The starting design was a helical minibinder of 91 residues, modelled against an acyl dehydratase from Actinomycetes.

Target sequence: MEALQGVDALRAKVGRQLGTSSWHDVTQERIQAFADATEDWERIHLDPARAAQTPWGVTIVHGLYTLSLGPKFLYEIFSMSGHRLALNYGFDKVRFLSPVLVGSRIRMAAHLTGEERIRGGSKFRITQTFEIQDAGRPACVAESVVAYFD

Starting binder sequence: SNMEKEIKELQKKLNKTLEELKEFVETGGHRNKEAELKIQKKGIELIMDIHAAMSRAVDKDDKKELEKLLEKIMDKMEEVGLMELYNFFFQ

Structure prediction before any mutation:
């Protein structure tokens, strides 16, 4: 984790990799909690008997579960201070590229790709790559936008 | 370039997978669950590999080539009735 003082410190890192998070364990209990919170109880995520009838043989986590870890992972990489307000502005693009099986570990690499000045602050574009341990294909790639107001 | 080499490898995988999908239909199709799961996995993983290459591609011609590969495998998988699981994952 790197502590950054103000928008100027983050701006100085445009074009650079910001870092990589720690590993997160995907457990069935966490999958169940996400399903309950989102009311998405599809059996492929929750039912081993249904999952046995798929090519992967075990339950898989919701794609949005992986994406939702982005803020937590990003905080592990850097923190900001010296700004008035931070806003998760959204995503320009999200692609889910691989199923994440129960028992997998995932982490995130963050690449600060750009900045757009706005009224009262700046938008920063961060490519979030969610990696699966020991896999060559990421689980998800998201082009996120975070606004900081000064 | 590495992307051009990757596209050639994906094209080879596509051609082989399309041939196997044709054989799957000709030799009993969905009556053999084990064969169905095996070819479904191969087709879905090829789709995933193409998507991953598309996410890394910067050249407009490379992107177009990858879109052609993707369209061919997705169309064939849908034609033979093997897209249900993929649609569930990625839609």

The binder rested its second and fourth helices on a site made largely of loops. On helix 2, L37, Q40, K41 and I44 lay along target T54, P55 and W56, while M48, D49 and A52 gathered around target R137. On helix 4, L85, F88, F89 and F90 covered a patch that included target E42, W56 and F96. All structures and outcomes described here were computed, and none was measured experimentally.

## Step 1: Q40R+A52L+L85G+F90H

Each step altered the best design so far, called the parent sequence. Initially, binder Q40 touched target P55, A52 touched target R137, L85 lay against target T54, P55 and W56, and F90 met target F96. Changing all four scored below the starting design, which was retained. The variant could not be placed reliably on the target. Glycine may have removed packing and loosened helix 4, but no single change could be blamed.

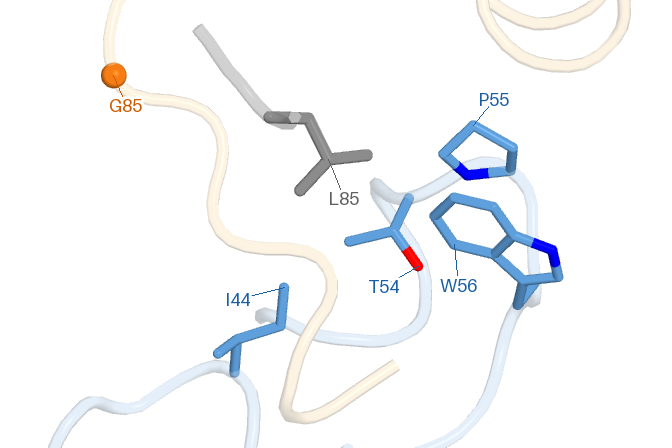
L85G, overlaid on the earlier design's pose, with the old side chain in gray, the new residue in orange and target I44, T54, P55 and W56 in blue. Dashes in these pictures mark polar contacts in a single prediction; the text goes by what most predictions agree on, which may be fewer bonds.

## Step 2: L37T

Binder L37, on helix 2, packed against target T54 and P55. Threonine was disfavored by the calculation and set aside. Its binding position was uncertain, but a shorter, polar side chain probably covered the proline less well.

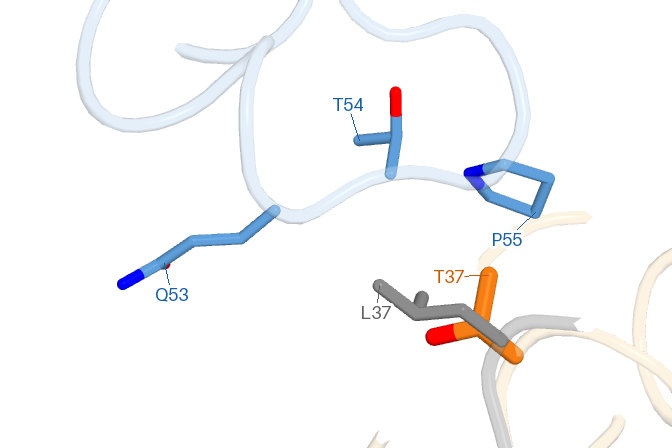
L37T beside target Q53, T54 and P55.

## Step 3: A52W

The small A52 on binder helix 2 reached only target R137. Tryptophan gave a predicted gain and entered the parent sequence. It contacted target L97, R137 and P138, and binder L37 picked up target Q53. The broad indole ring likely covered surface that a methyl group had left exposed.

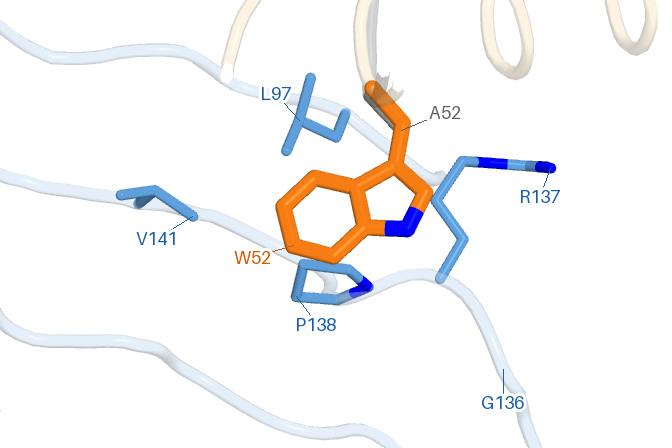
A52W among target L97, G136, R137, P138 and V141.

## Step 4: L37E

Binder L37 now rested on target Q53, T54 and P55. The glutamate variant scored below the parent sequence and was dropped. E37 only grazed target Q53 and P55, suggesting, as threonine had, that this position suited a nonpolar side chain.

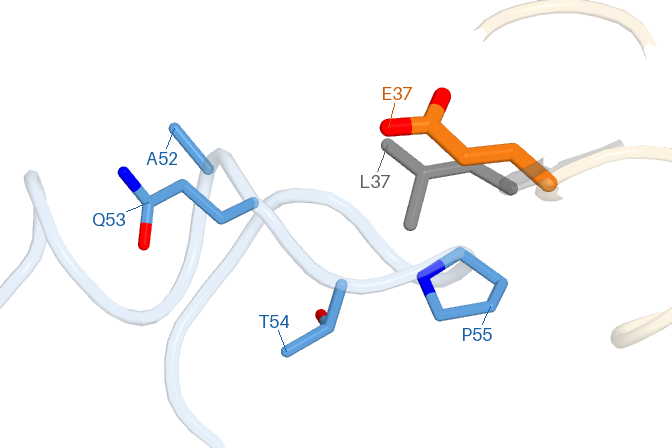
L37E near target A52, Q53, T54 and P55.

## Step 5: L85D+F88K

On binder helix 4, L85 touched target T54 and P55, and F88 touched target E42 and I44. The pair of changes was favored by the calculation and carried forward. D85 formed a salt bridge with target R50, and K88 formed one with target E42, although it also approached the positive R50. Elsewhere, binder K41 and M48 gained contact with target W56, while binder F89 lost target P99. Complementary charges plausibly helped, but neither change was tested alone.

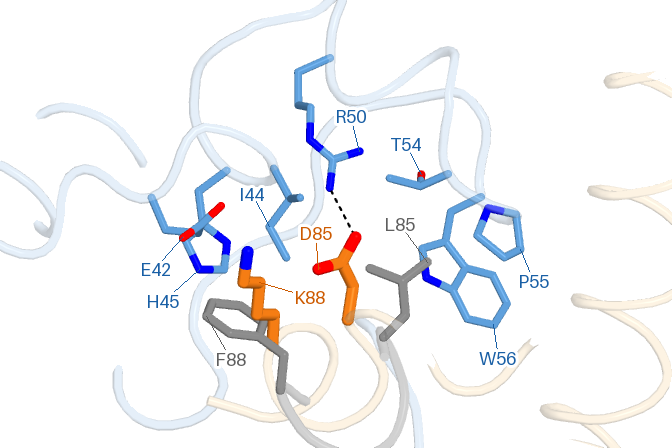
L85D+F88K with target E42, I44, R50, T54 and P55.

## Step 6: K13T+M48L+S55I+D85L

Binder K13 on helix 1 and S55 on helix 2 had no lasting target contacts. M48 touched target W56, P99 and R137, and D85 was paired with target R50. The combination scored above the parent sequence and replaced it.

L48 lay against target L97 and R137, I55 reached target R95 and L97, and the restored L85 returned to target T54 and P55. T13 remained without a partner. Wider nonpolar coverage around target L97 may have outweighed the lost salt bridge, though the individual contributions were unresolved.

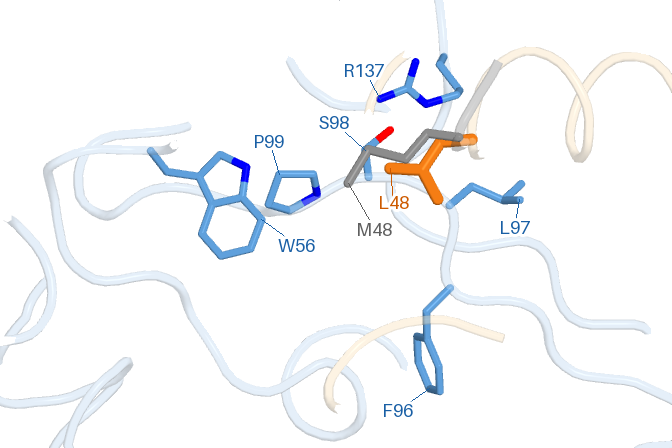
M48L amid target W56, L97, P99 and R137.

## Step 7: L48K+K88M

Binder L48 contacted target L97 and R137, while K88 held its salt bridge to target E42. The result was a large predicted loss, and neither change was kept. K48 retained both neighbors and hydrogen-bonded to the backbone of target F96, but M88 hardly reached target E42, and binder F90 lost target F96 and S98. The missing salt bridge and a positive charge beside target R137 were both plausible costs.

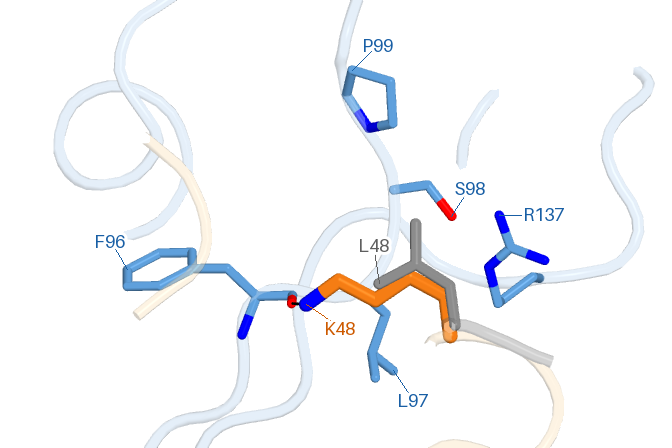
L48K next to target F96, L97 and R137.

## Step 8: D49A+K88R

Binder D49 and K88 formed salt bridges with target R137 and E42, respectively. The calculation disfavored the variant, so the parent sequence stood. R88 preserved the bridge to target E42 without lysine's packing, and A49 made little contact with target R137. Losing the aspartate's charge pairing was a likely cause, although the arginine could have contributed.

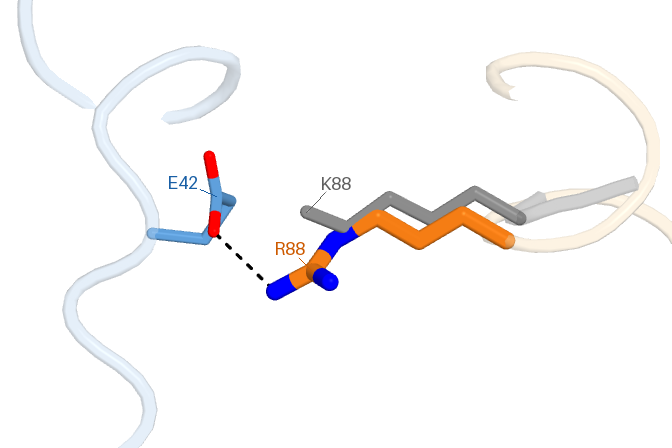
K88R facing target E42.

## Step 9: K41V

K41, on binder helix 2, leaned on target P55. Valine scored far below the parent sequence and was discarded. It still touched P55, while binder L85 exchanged target T54 for W56. These contacts did not explain so large an effect; valine's poorer fit to a helix was one possibility.

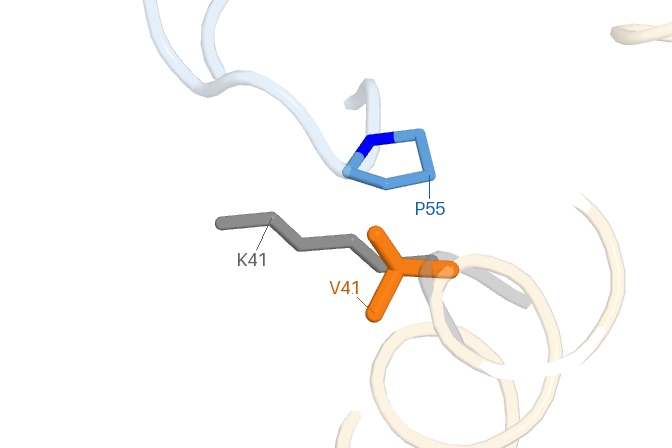
K41V beside target P55.

## Step 10: K41E+E45Q+F89W+F90I

Binder K41 touched target P55, and E45 formed a salt bridge with target R137. On helix 4, F89 met target I44 and H45, while F90 spanned target W56 and F96 through P99. Together the changes produced a large predicted loss and were not adopted.

W89 occupied much of the surface F90 had covered and made a backbone hydrogen bond with target G63, leaving I90 with only target F96. E41 stayed on target P55, but Q45 lost the salt bridge. The tryptophan's extensive contacts apparently did not offset the combined disruption.

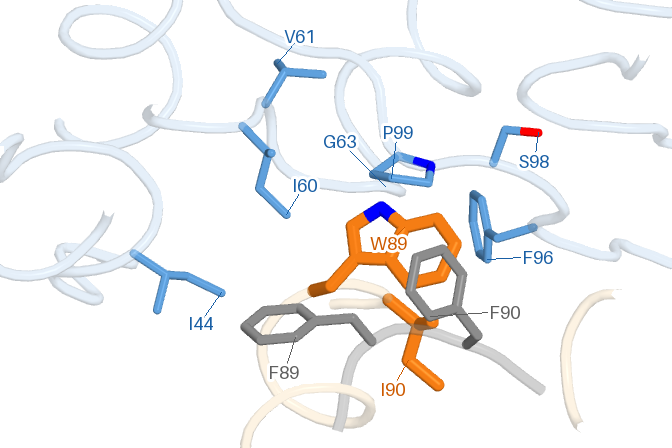
F89W+F90I with target I44, I60, G63, F96, S98 and P99.

## Step 11: W52E

Binder W52 covered target L97, R137 and P138. Glutamate was strongly disfavored by the calculation, and tryptophan stayed. E52 touched target L97 and R137 but lost P138 and formed no salt bridge with the arginine. This suggested that broad packing mattered more here than an opposite charge.

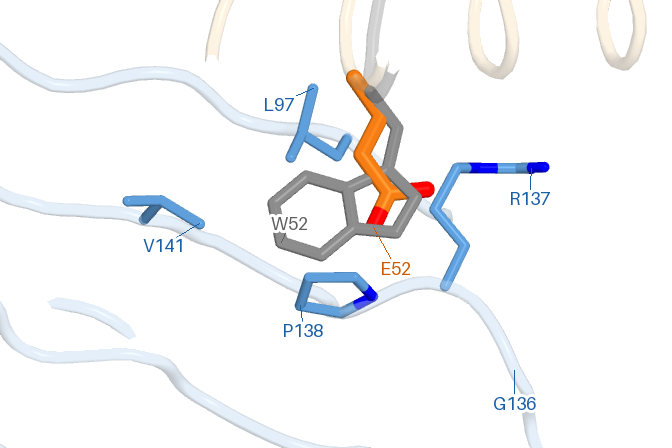
W52E near target L97, R137 and P138.

## Step 12: F90D

Near the binder's C terminus, F90 lay across target W56, F96, L97, S98 and P99. Aspartate brought a predicted loss and was rejected. D90 merely brushed target F96, and neighboring binder F89 lost target I44 and H45. A short, charged side chain was probably ill suited to this mostly nonpolar patch.

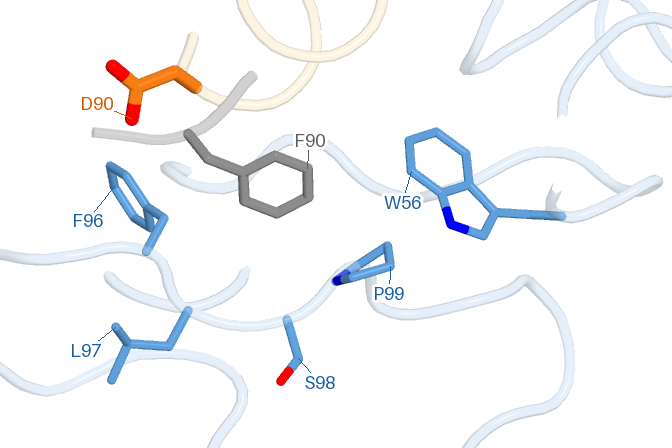
F90D with target W56 and F96 through P99.

## Step 13: W52L

Binder W52, still against target L97, R137 and P138, was changed to leucine. This variant scored far below the parent sequence and was not kept. L52 held target R137 and P138 but missed L97, and binder E45 lost its salt bridge to target R137. Nonpolar character alone seemed insufficient without the reach of the indole ring.

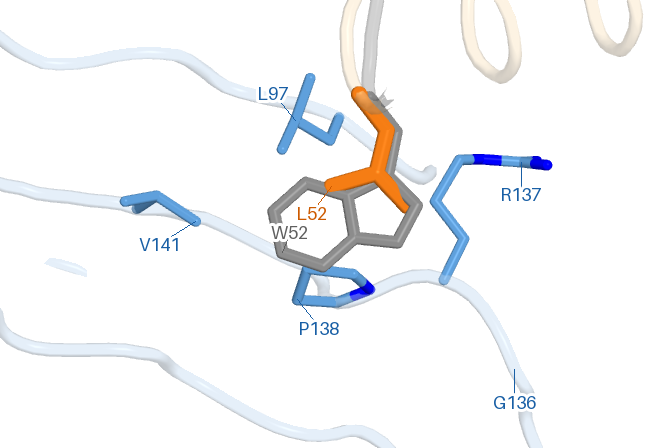
W52L among target L97, R137 and P138.

## Step 14: H51E

H51, on binder helix 2, made only marginal contact with target L97. The calculation favored glutamate, which joined the parent sequence. E51 lightly touched target R95 and L97, and binder L85 and F89 both gained target W56. Attraction to the positive R95 was a reasonable explanation, although no salt bridge appeared.

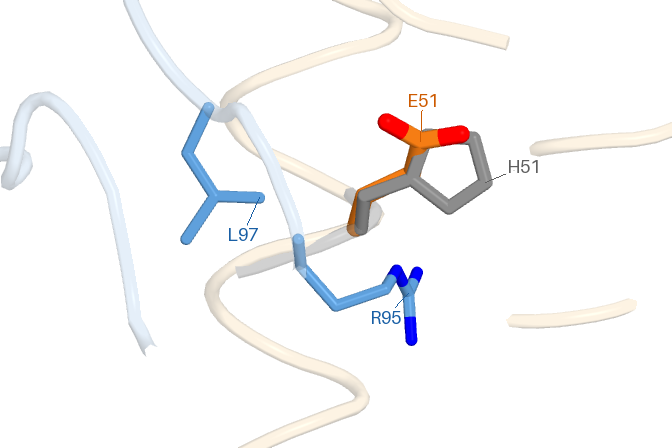
H51E beside target R95 and L97.

## Step 15: E51I

Binder E51 sat at the fringe of target R95 and L97. A large predicted loss followed its change to isoleucine, so glutamate remained. I51 only skimmed target L97. Removing the negative charge near target R95 may have mattered, but such faint contacts did not account for the size of the loss.

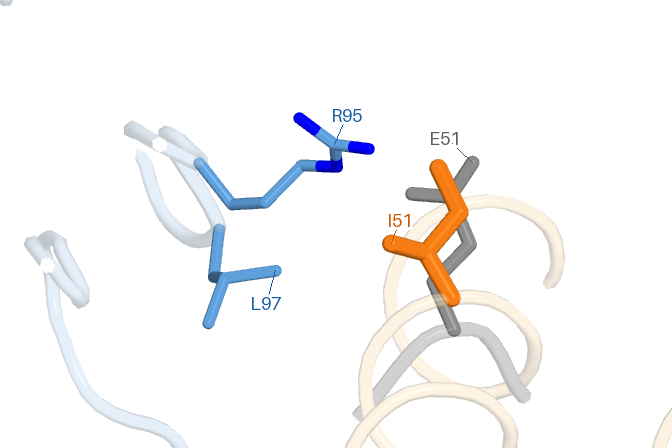
E51I near target R95 and L97.

## Step 16: K33L

K33, on binder helix 2, scarcely reached target Q53. Leucine scored about level with the parent sequence, which was left unchanged. L33 made similarly slight contact, consistent with a peripheral position that contributed little.

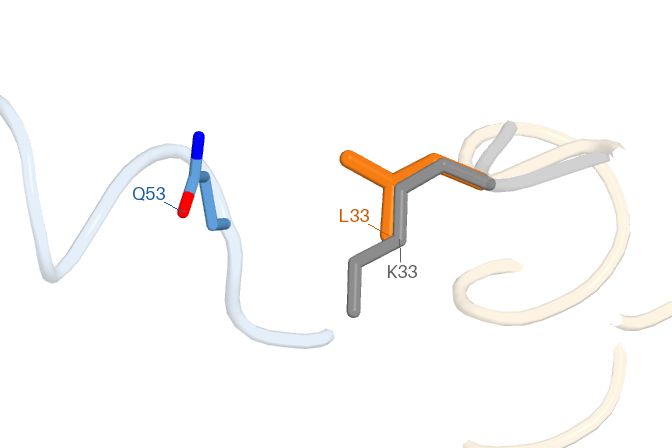
K33L next to target Q53.

## The final design and the target's preferences

The best design overall came from step 14 and scored far above the start, with a confidently predicted interface. It carried K13T+M48L+H51E+A52W+S55I+F88K, position 85 having returned to leucine.

Final binder sequence: SNMEKEIKELQKTLNKTLEELKEFVETGGHRNKEAELKIQKKGIELILDIEWAMIRAVDKDDKKELEKLLEKIMDKMEEVGLMELYNKFFQ

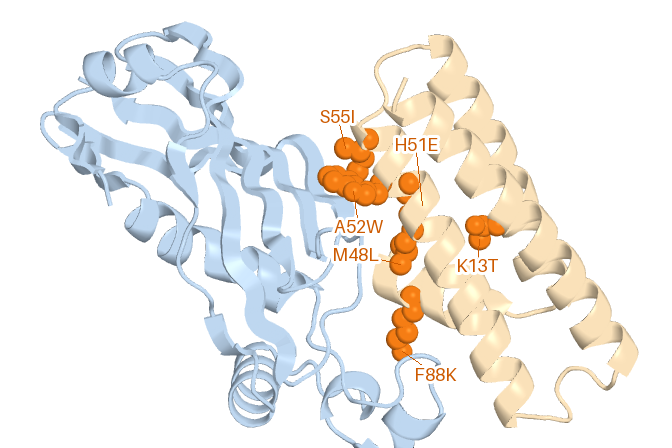
The final complex, with the target in pale blue, the binder in pale orange and side chains that differ from the start as orange spheres.

On binder helix 2, the predictions favored a large aromatic residue at position 52, where tryptophan spanned target L97, R137 and P138. They also favored leucine at 37 and lysine at 41 against target P55, and glutamate at 51 near target R95. Nonpolar binder L48 and I55 beside target L97, and acidic E45 and D49 paired with target R137, were supported only by combined changes.

On helix 4, the predictions favored phenylalanine over aspartate at 90, against target W56 and F96 through P99. The preferred design also placed leucine at 85 on target T54 through W56, lysine at 88 against target E42, and phenylalanine at 89 on target I44, H45 and W56, though none of these was varied alone.

The calculations argued against smaller side chains at binder position 52, polar or acidic replacements at 37, aspartate at 90, valine at 41 and isoleucine at 51. Variants that gave up salt bridges to target E42 or R137 were also disfavored.